The target is NasT, a response regulator from Lachnospiraceae, and the sequence used here may represent only one domain of the protein. Its binding site is a patch of loops and adjoining helices where hydrophobic side chains lie among polar groups and several lysines.

The target sequence is: MAGIVVAISNVSLREKISGIFEKNGVRVGLSCRTGAEAIRYINRAGGGVIVCTPHLVDMTADMLCDSLGKSAFFLVIGKADELNFCENETVFKRSLPTSGAELCGSVRILIELDSRRGHDHKPSRSKEENDLIIRAKELVMAHNNFTEDQAYRFLQKQSMETSTPLVEVAKIFIKELDSVNF

The starting design, a minibinder of 65 residues, is: MTEEDRRREAEINRKIRAIDRVFDELREAAGGDEAANAILDYIQLRLEAPLYNQLEGIYASEVPD

The binder meets the site through its second helix and the loop that follows. All structures and binding effects described here come from computation, not from experiment.

The first variant has glutamate in place of Tyr59, a second-helix residue that rests against the target's Lys79 and Leu96. Predicted affinity decreases sharply, and the model cannot place the binder reliably. Although glutamate could pair with the lysine, this spot probably needs a broad ring to cover nonpolar surface.

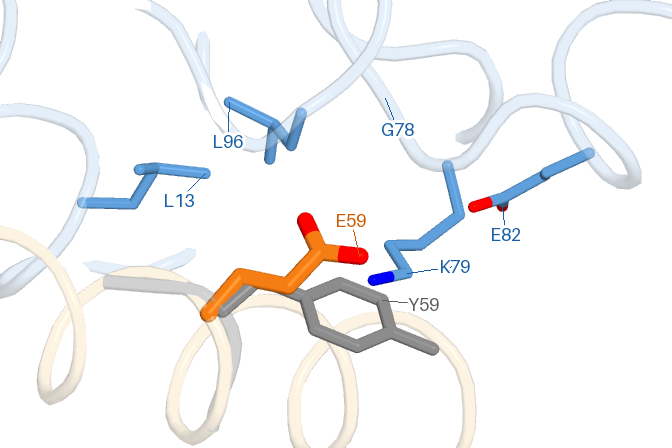
Glutamate (orange) in place of Tyr59 (gray), overlaid on the earlier pose, with target residues including Lys79 and Leu96 in blue. Here and below, any dashes link polar atoms that lie close in one sampled model; the text follows the consensus of the predictions, so the two can differ.

At the binder's C-terminus, Asp65 forms a salt bridge with target Lys16 and a backbone hydrogen bond to target Lys23. Glutamate in its place is predicted to be harmful. The longer side chain pairs with Lys23 instead of Lys16, while binder Pro64 gains contact with target Thr98. The extra reach may seat the tail less well, though the contacts give no clear explanation.

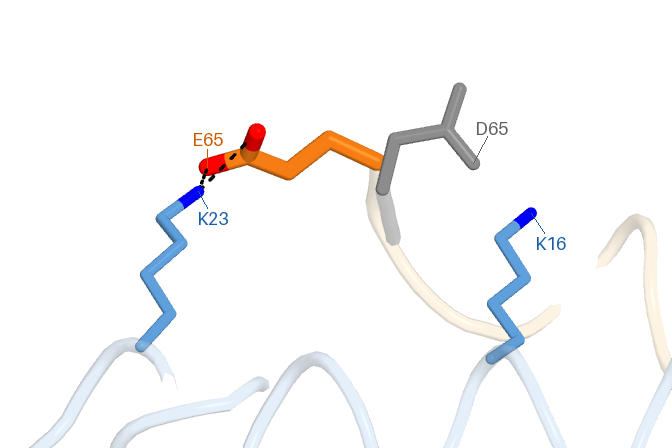
Glutamate in place of Asp65, with target Lys16 and Lys23.

The next variant combines phenylalanine in place of Tyr52 with arginine in place of Glu56. Tyr52 lies against target His55 and Glu82, while Glu56 touches target Leu13 and hydrogen-bonds to the target's Thr53 and Asn10 backbone. By the model, this design is far less likely to bind, and no dependable pose emerges. Arginine is the likelier cause, being larger and unable to accept those hydrogen bonds, but neither substitution is tested alone.

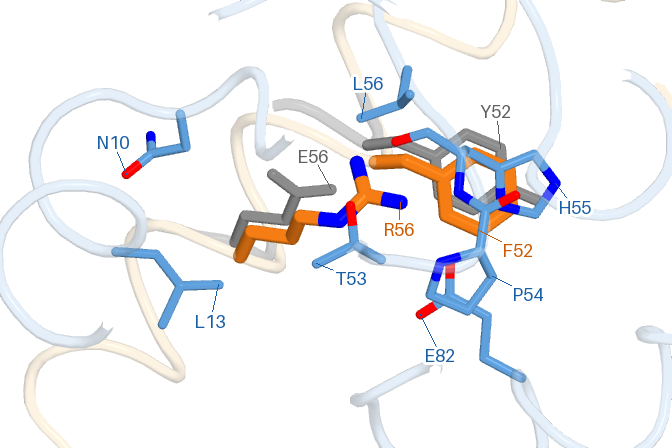
Phenylalanine and arginine in place of Tyr52 and Glu56, overlaid on the earlier pose near target Asn10, Thr53 and His55.

Glycine in place of Asn53 removes a binder side chain that touches and hydrogen-bonds to target Asn10. The substitution is predicted to be harmless, but brings no gain and is not kept. The backbone hydrogen bond to Asn10 survives, suggesting that the side chain adds little.

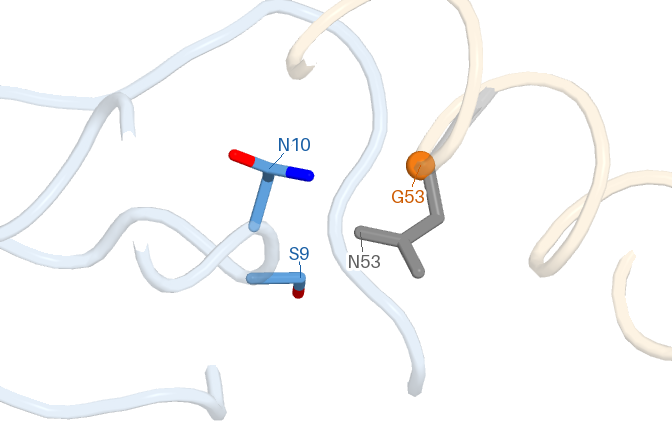
Glycine in place of Asn53, beside target Ser9 and Asn10.

Methionine in place of Glu56, the partner of target Asn10 and Thr53, is then paired with valine in place of Ala60, which meets target Ser12, Leu13 and Lys16. Together they are predicted to diminish binding. Methionine fills the glutamate's space without its hydrogen bonds, valine adds packing against Lys16, and binder Tyr52 loses touch with target Glu82. The missing hydrogen bonds are a plausible cause, although valine's poor fit in helices could also contribute.

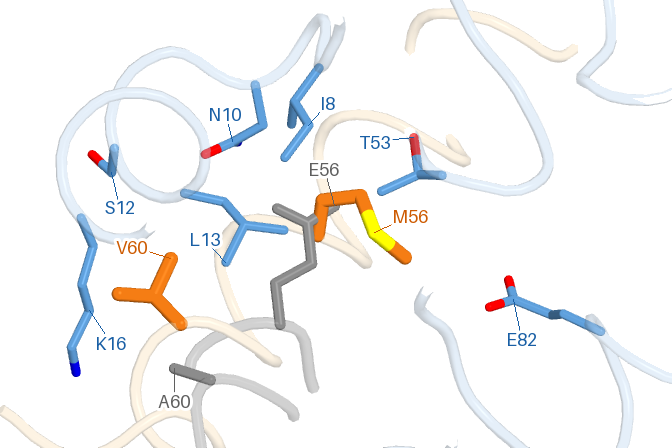
Methionine and valine in place of Glu56 and Ala60, with target Asn10, Leu13, Lys16 and Thr53.

Another variant carries histidine in place of Gly57, which only grazes target Asn10, and isoleucine in place of Ala60, over target Ser12 and Leu13. Predicted affinity decreases greatly, leaving the binder's position uncertain. Enlarging two small residues on one face may hold the helix away from the target, though either substitution could be responsible.

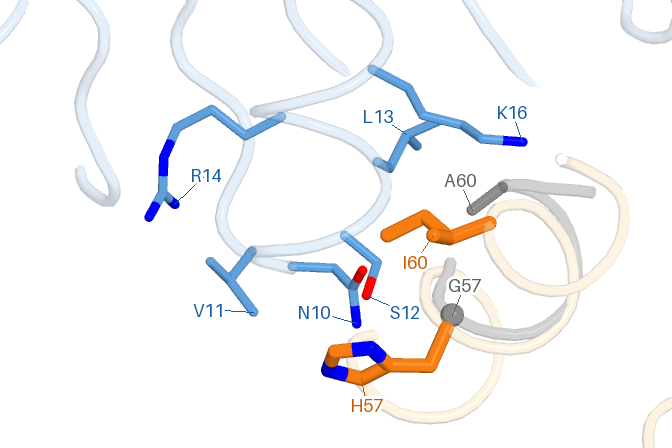
Histidine and isoleucine in place of Gly57 and Ala60, overlaid on the earlier pose near target Asn10, Ser12 and Leu13.

Still in the starting design, arginine is put in place of Pro64, a tail residue lying against target Ile20 and Ser99. This is predicted to boost binding, and the variant becomes the best design so far. Residue 64 leaves Ile20 and forms backbone-to-backbone hydrogen bonds with target Thr98 and Gly100. Binder Val63 also reaches Thr98 and Asp65 pairs with target Lys23, while Ala60 loses its backbone bond to target Lys16. Proline has a constrained backbone with no amide hydrogen, so its removal may matter more than arginine's charge.

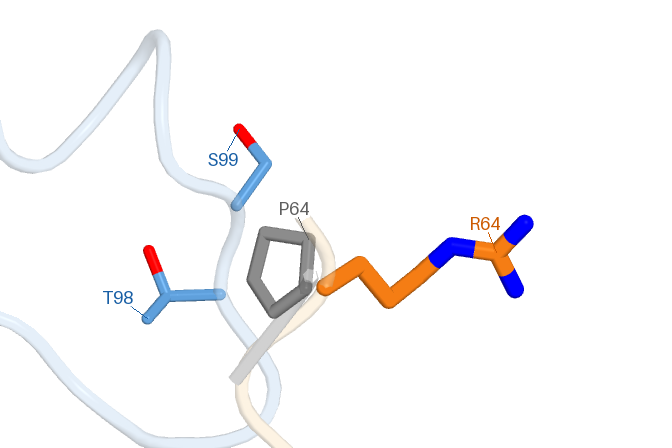
Arginine in place of Pro64 beside target Thr98 and Ser99, with the old binder overlaid on the new pose.

With Arg64 carried forward, isoleucine in place of Tyr52 alters the contact with target His55 and Glu82. The model rates this variant less likely to bind. Isoleucine retains only His55, and the salt bridge from binder Asp65 to target Lys23 disappears. A branched aliphatic group probably matches the histidine less well than a flat ring does.

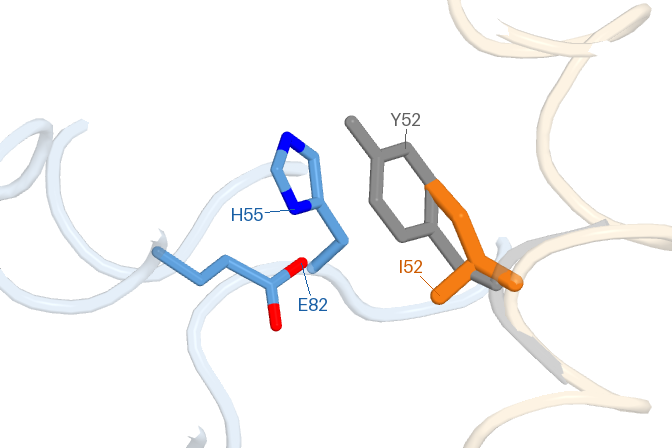
Isoleucine in place of Tyr52, with target His55 and Glu82.

Leucine in place of Ala60 enlarges the side chain facing target Ser12 and Leu13. Predicted affinity is essentially unchanged, and alanine stays. Leucine adds packing and a backbone hydrogen bond to target Lys16, but binder Asp65 loses its salt bridges, so gains and losses may cancel. Size alone at position 60 thus seems an unlikely explanation for the earlier results with valine and isoleucine, which branch closer to the backbone and came with other substitutions.

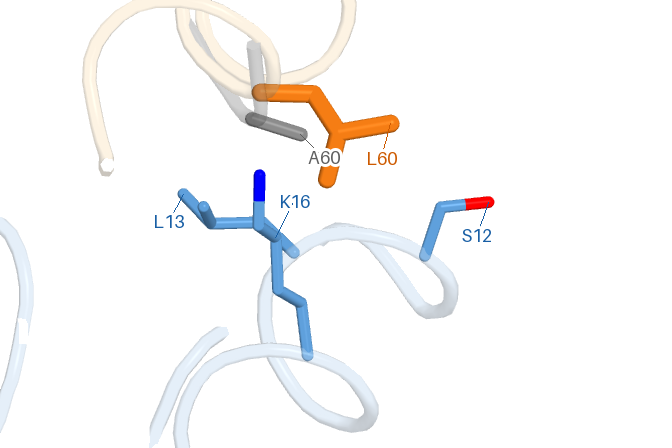
Leucine in place of Ala60, with target Ser12, Leu13 and Lys16.

The tail next receives glutamine in place of Val63 and asparagine in place of Arg64. The valine sits against target Ile17 and Thr98, and the arginine's backbone bonds to target Thr98 and Gly100. The pair is predicted to be very harmful, with no trustworthy bound arrangement. A polar amide beside Ile17 could loosen a hydrophobic anchor, but asparagine may also disturb the loop.

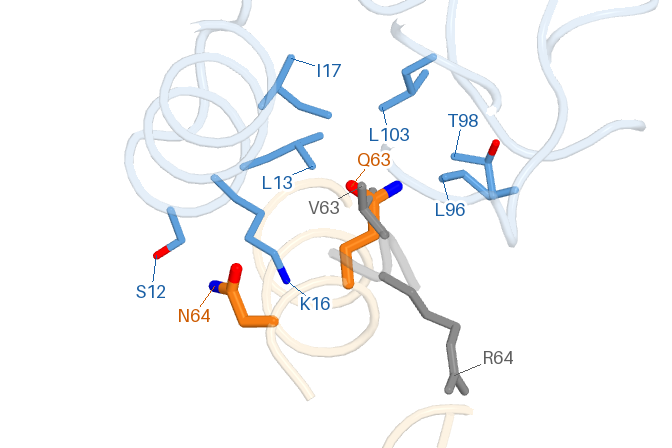
Glutamine and asparagine in place of Val63 and Arg64, overlaid on the earlier pose near target Lys16, Ile17 and Thr98.

Farther back along the second helix, binder Glu34 has no lasting contact with the target. Tyrosine in its place leaves predicted binding about the same and is not adopted. The ring finds no steady partner either, presumably because it lies outside the interface.

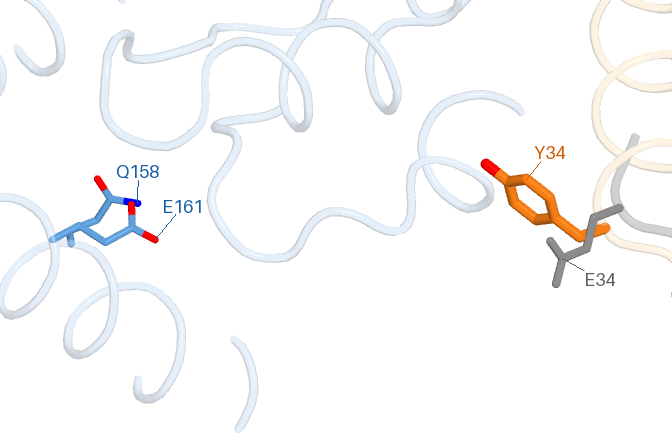
Tyrosine in place of Glu34, with target Gln158 and Glu161.

Leucine in place of Asn37 changes another binder residue without a regular partner, one helical turn along. It is predicted to be harmless but no better, so asparagine remains. Leucine also stays clear of the target, and added hydrophobicity probably offers little when there is nothing to bury it against.

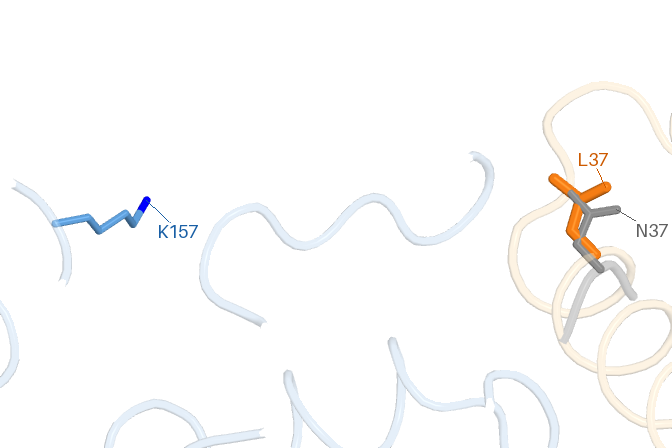
Leucine in place of Asn37, with target Lys157.

A further variant has isoleucine in place of Leu45, which contacts target Asp58 and Met59, and tyrosine in place of Arg64, which runs along the target loop from Thr98 to Gly100. Predicted affinity increases, and both substitutions enter the best design so far. Ile45 extends its packing to target Met63, while Tyr64 keeps the backbone bonds and also leans on Thr98. Binder Tyr52 gains a hydrogen bond to target His55, and Asp65 loses its salt bridge to target Lys16. Better packing at either substituted position could account for the gain.

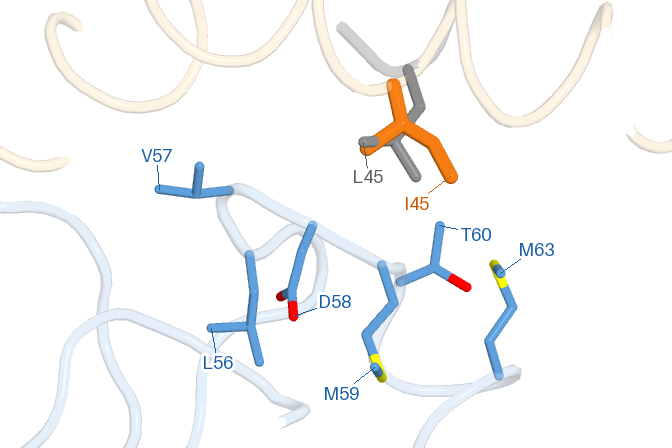
Isoleucine in place of Leu45, with target Asp58, Met59 and Met63.

On this background, isoleucine in place of Ala49, which touches target Val57, accompanies asparagine in place of Tyr52, the partner of target His55 and Glu82. The combination is predicted to diminish binding severely. Ile49 still meets Val57, but Asn52 scarcely reaches its neighbours, and binder Ile45 loses its hold on target Asp58, Met59 and Met63. Added bulk at position 49, loss of the ring, or both may displace this stretch of helix.

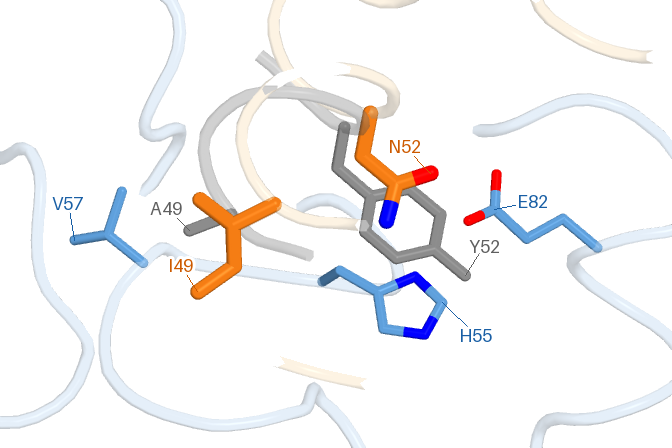
Isoleucine and asparagine in place of Ala49 and Tyr52, with target His55, Val57 and Glu82.

Histidine in place of Tyr52 presents a different side chain to the same target pair, His55 and Glu82. By the model, the variant is about as likely to bind, and tyrosine is retained. Histidine rests on His55 without the hydrogen bond or the Glu82 contact, while binder Ile45 picks up target Thr60. Set beside the isoleucine result at position 52, this suggests that an aromatic ring matters more than either lost interaction.

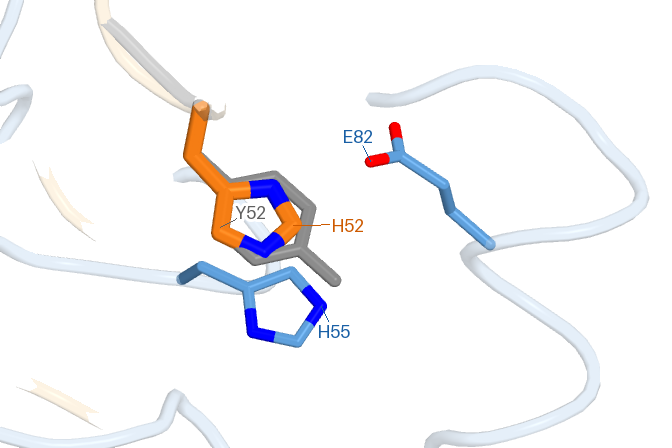
Histidine in place of Tyr52, with target His55 and Glu82.

Aspartate in place of Asn53 puts a charge on a binder residue that hydrogen-bonds to target Asn10. Predicted affinity holds steady, and the substitution is set aside. Aspartate has nearly the same shape and reproduces the contacts, which agrees with the glycine variant in suggesting an undemanding position.

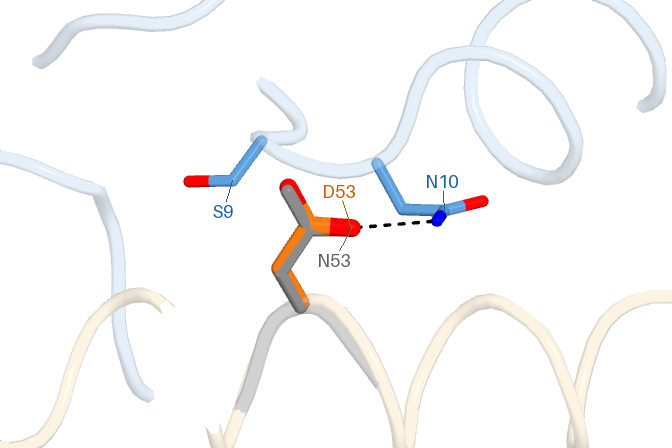
Aspartate in place of Asn53, beside target Ser9 and Asn10.

Glutamate in place of Gly57 is next combined with isoleucine in place of Glu62. The glycine merely brushes target Asn10, whereas Glu62 pairs with target Lys79, touches target Pro97 and shares a backbone hydrogen bond with target Thr98. The pair is predicted to be helpful and gives a new best design so far. Glu57 hydrogen-bonds to target Asn10 and Ser12, and Ile62 trades the salt bridge for packing on target Leu96. Elsewhere, Glu9 of the binder's first helix takes over Lys79, Ile45 reaches target Thr60, and Asp65 regains target Lys16, although Asn53 packs less against Asn10. The gain may come from the new polar bonds, the hydrophobic contact or both, and position 57 evidently has room for a suitable side chain.

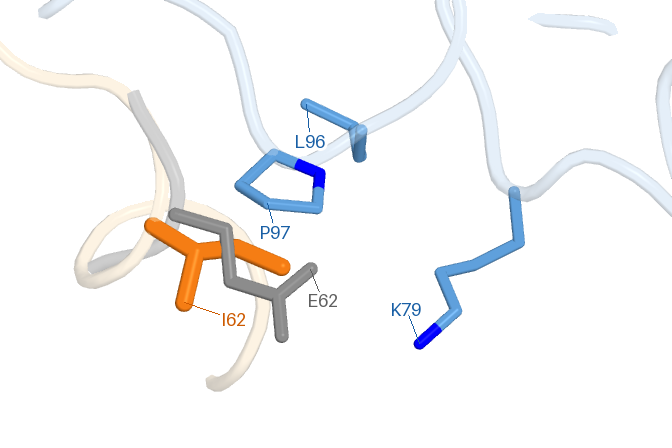
Isoleucine in place of Glu62, with target Lys79, Leu96 and Pro97.

Lysine in place of Arg46 changes a binder residue at the fringe of target Val57 and Asp58. Predicted binding is much the same, so arginine stays. Lysine is equally peripheral, which probably explains the result, and binder Ile45 loses contact with target Thr60 at no apparent cost.

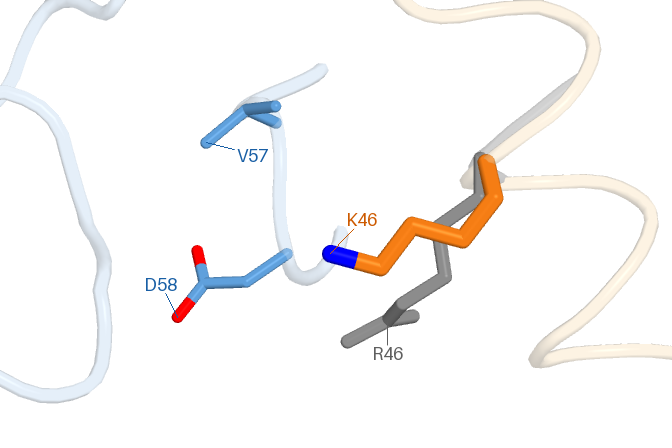
Lysine in place of Arg46, with target Val57 and Asp58.

The best design overall carries Ile45, Glu57, Ile62 and Tyr64. It has a confidently modelled interface and is predicted to be far more likely to bind than the starting design.

Its sequence is: MTEEDRRREAEINRKIRAIDRVFDELREAAGGDEAANAILDYIQIRLEAPLYNQLEEIYASIVYD

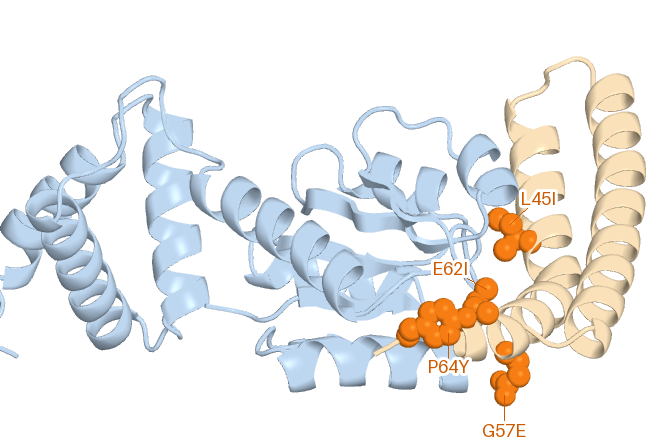
The final complex, with the target pale blue, the binder pale orange and side chains that differ from the start as orange spheres.

Against this target, the predictions favor a helix that combines nonpolar packing with well-placed hydrogen-bond acceptors. Binder position 52 appears to need an aromatic ring against target His55, and position 59 is well served by tyrosine over target Lys79 and Leu96. Glutamates at 56 and 57 suit the polar patch formed by target Asn10, Ser12 and Thr53, while isoleucines at 45 and 62 cover target Met59 and Leu96, respectively, although the evidence for these positions comes from paired substitutions. Beyond the helix, the favored tail has a hydrophobic residue at 63, a backbone at 64 free to bond with target Thr98 and Gly100, and aspartate rather than glutamate at 65.

The predictions argue against proline at binder position 64, glutamate at 59 and isoleucine at 52. Less certainly, they discourage removing the acceptor at 56, putting histidine at 57, making 63 polar, or placing β-branched residues at 49 and 60. Positions 34, 37, 46 and 53 tolerate the substitutions tried, but offer no predicted gain from them.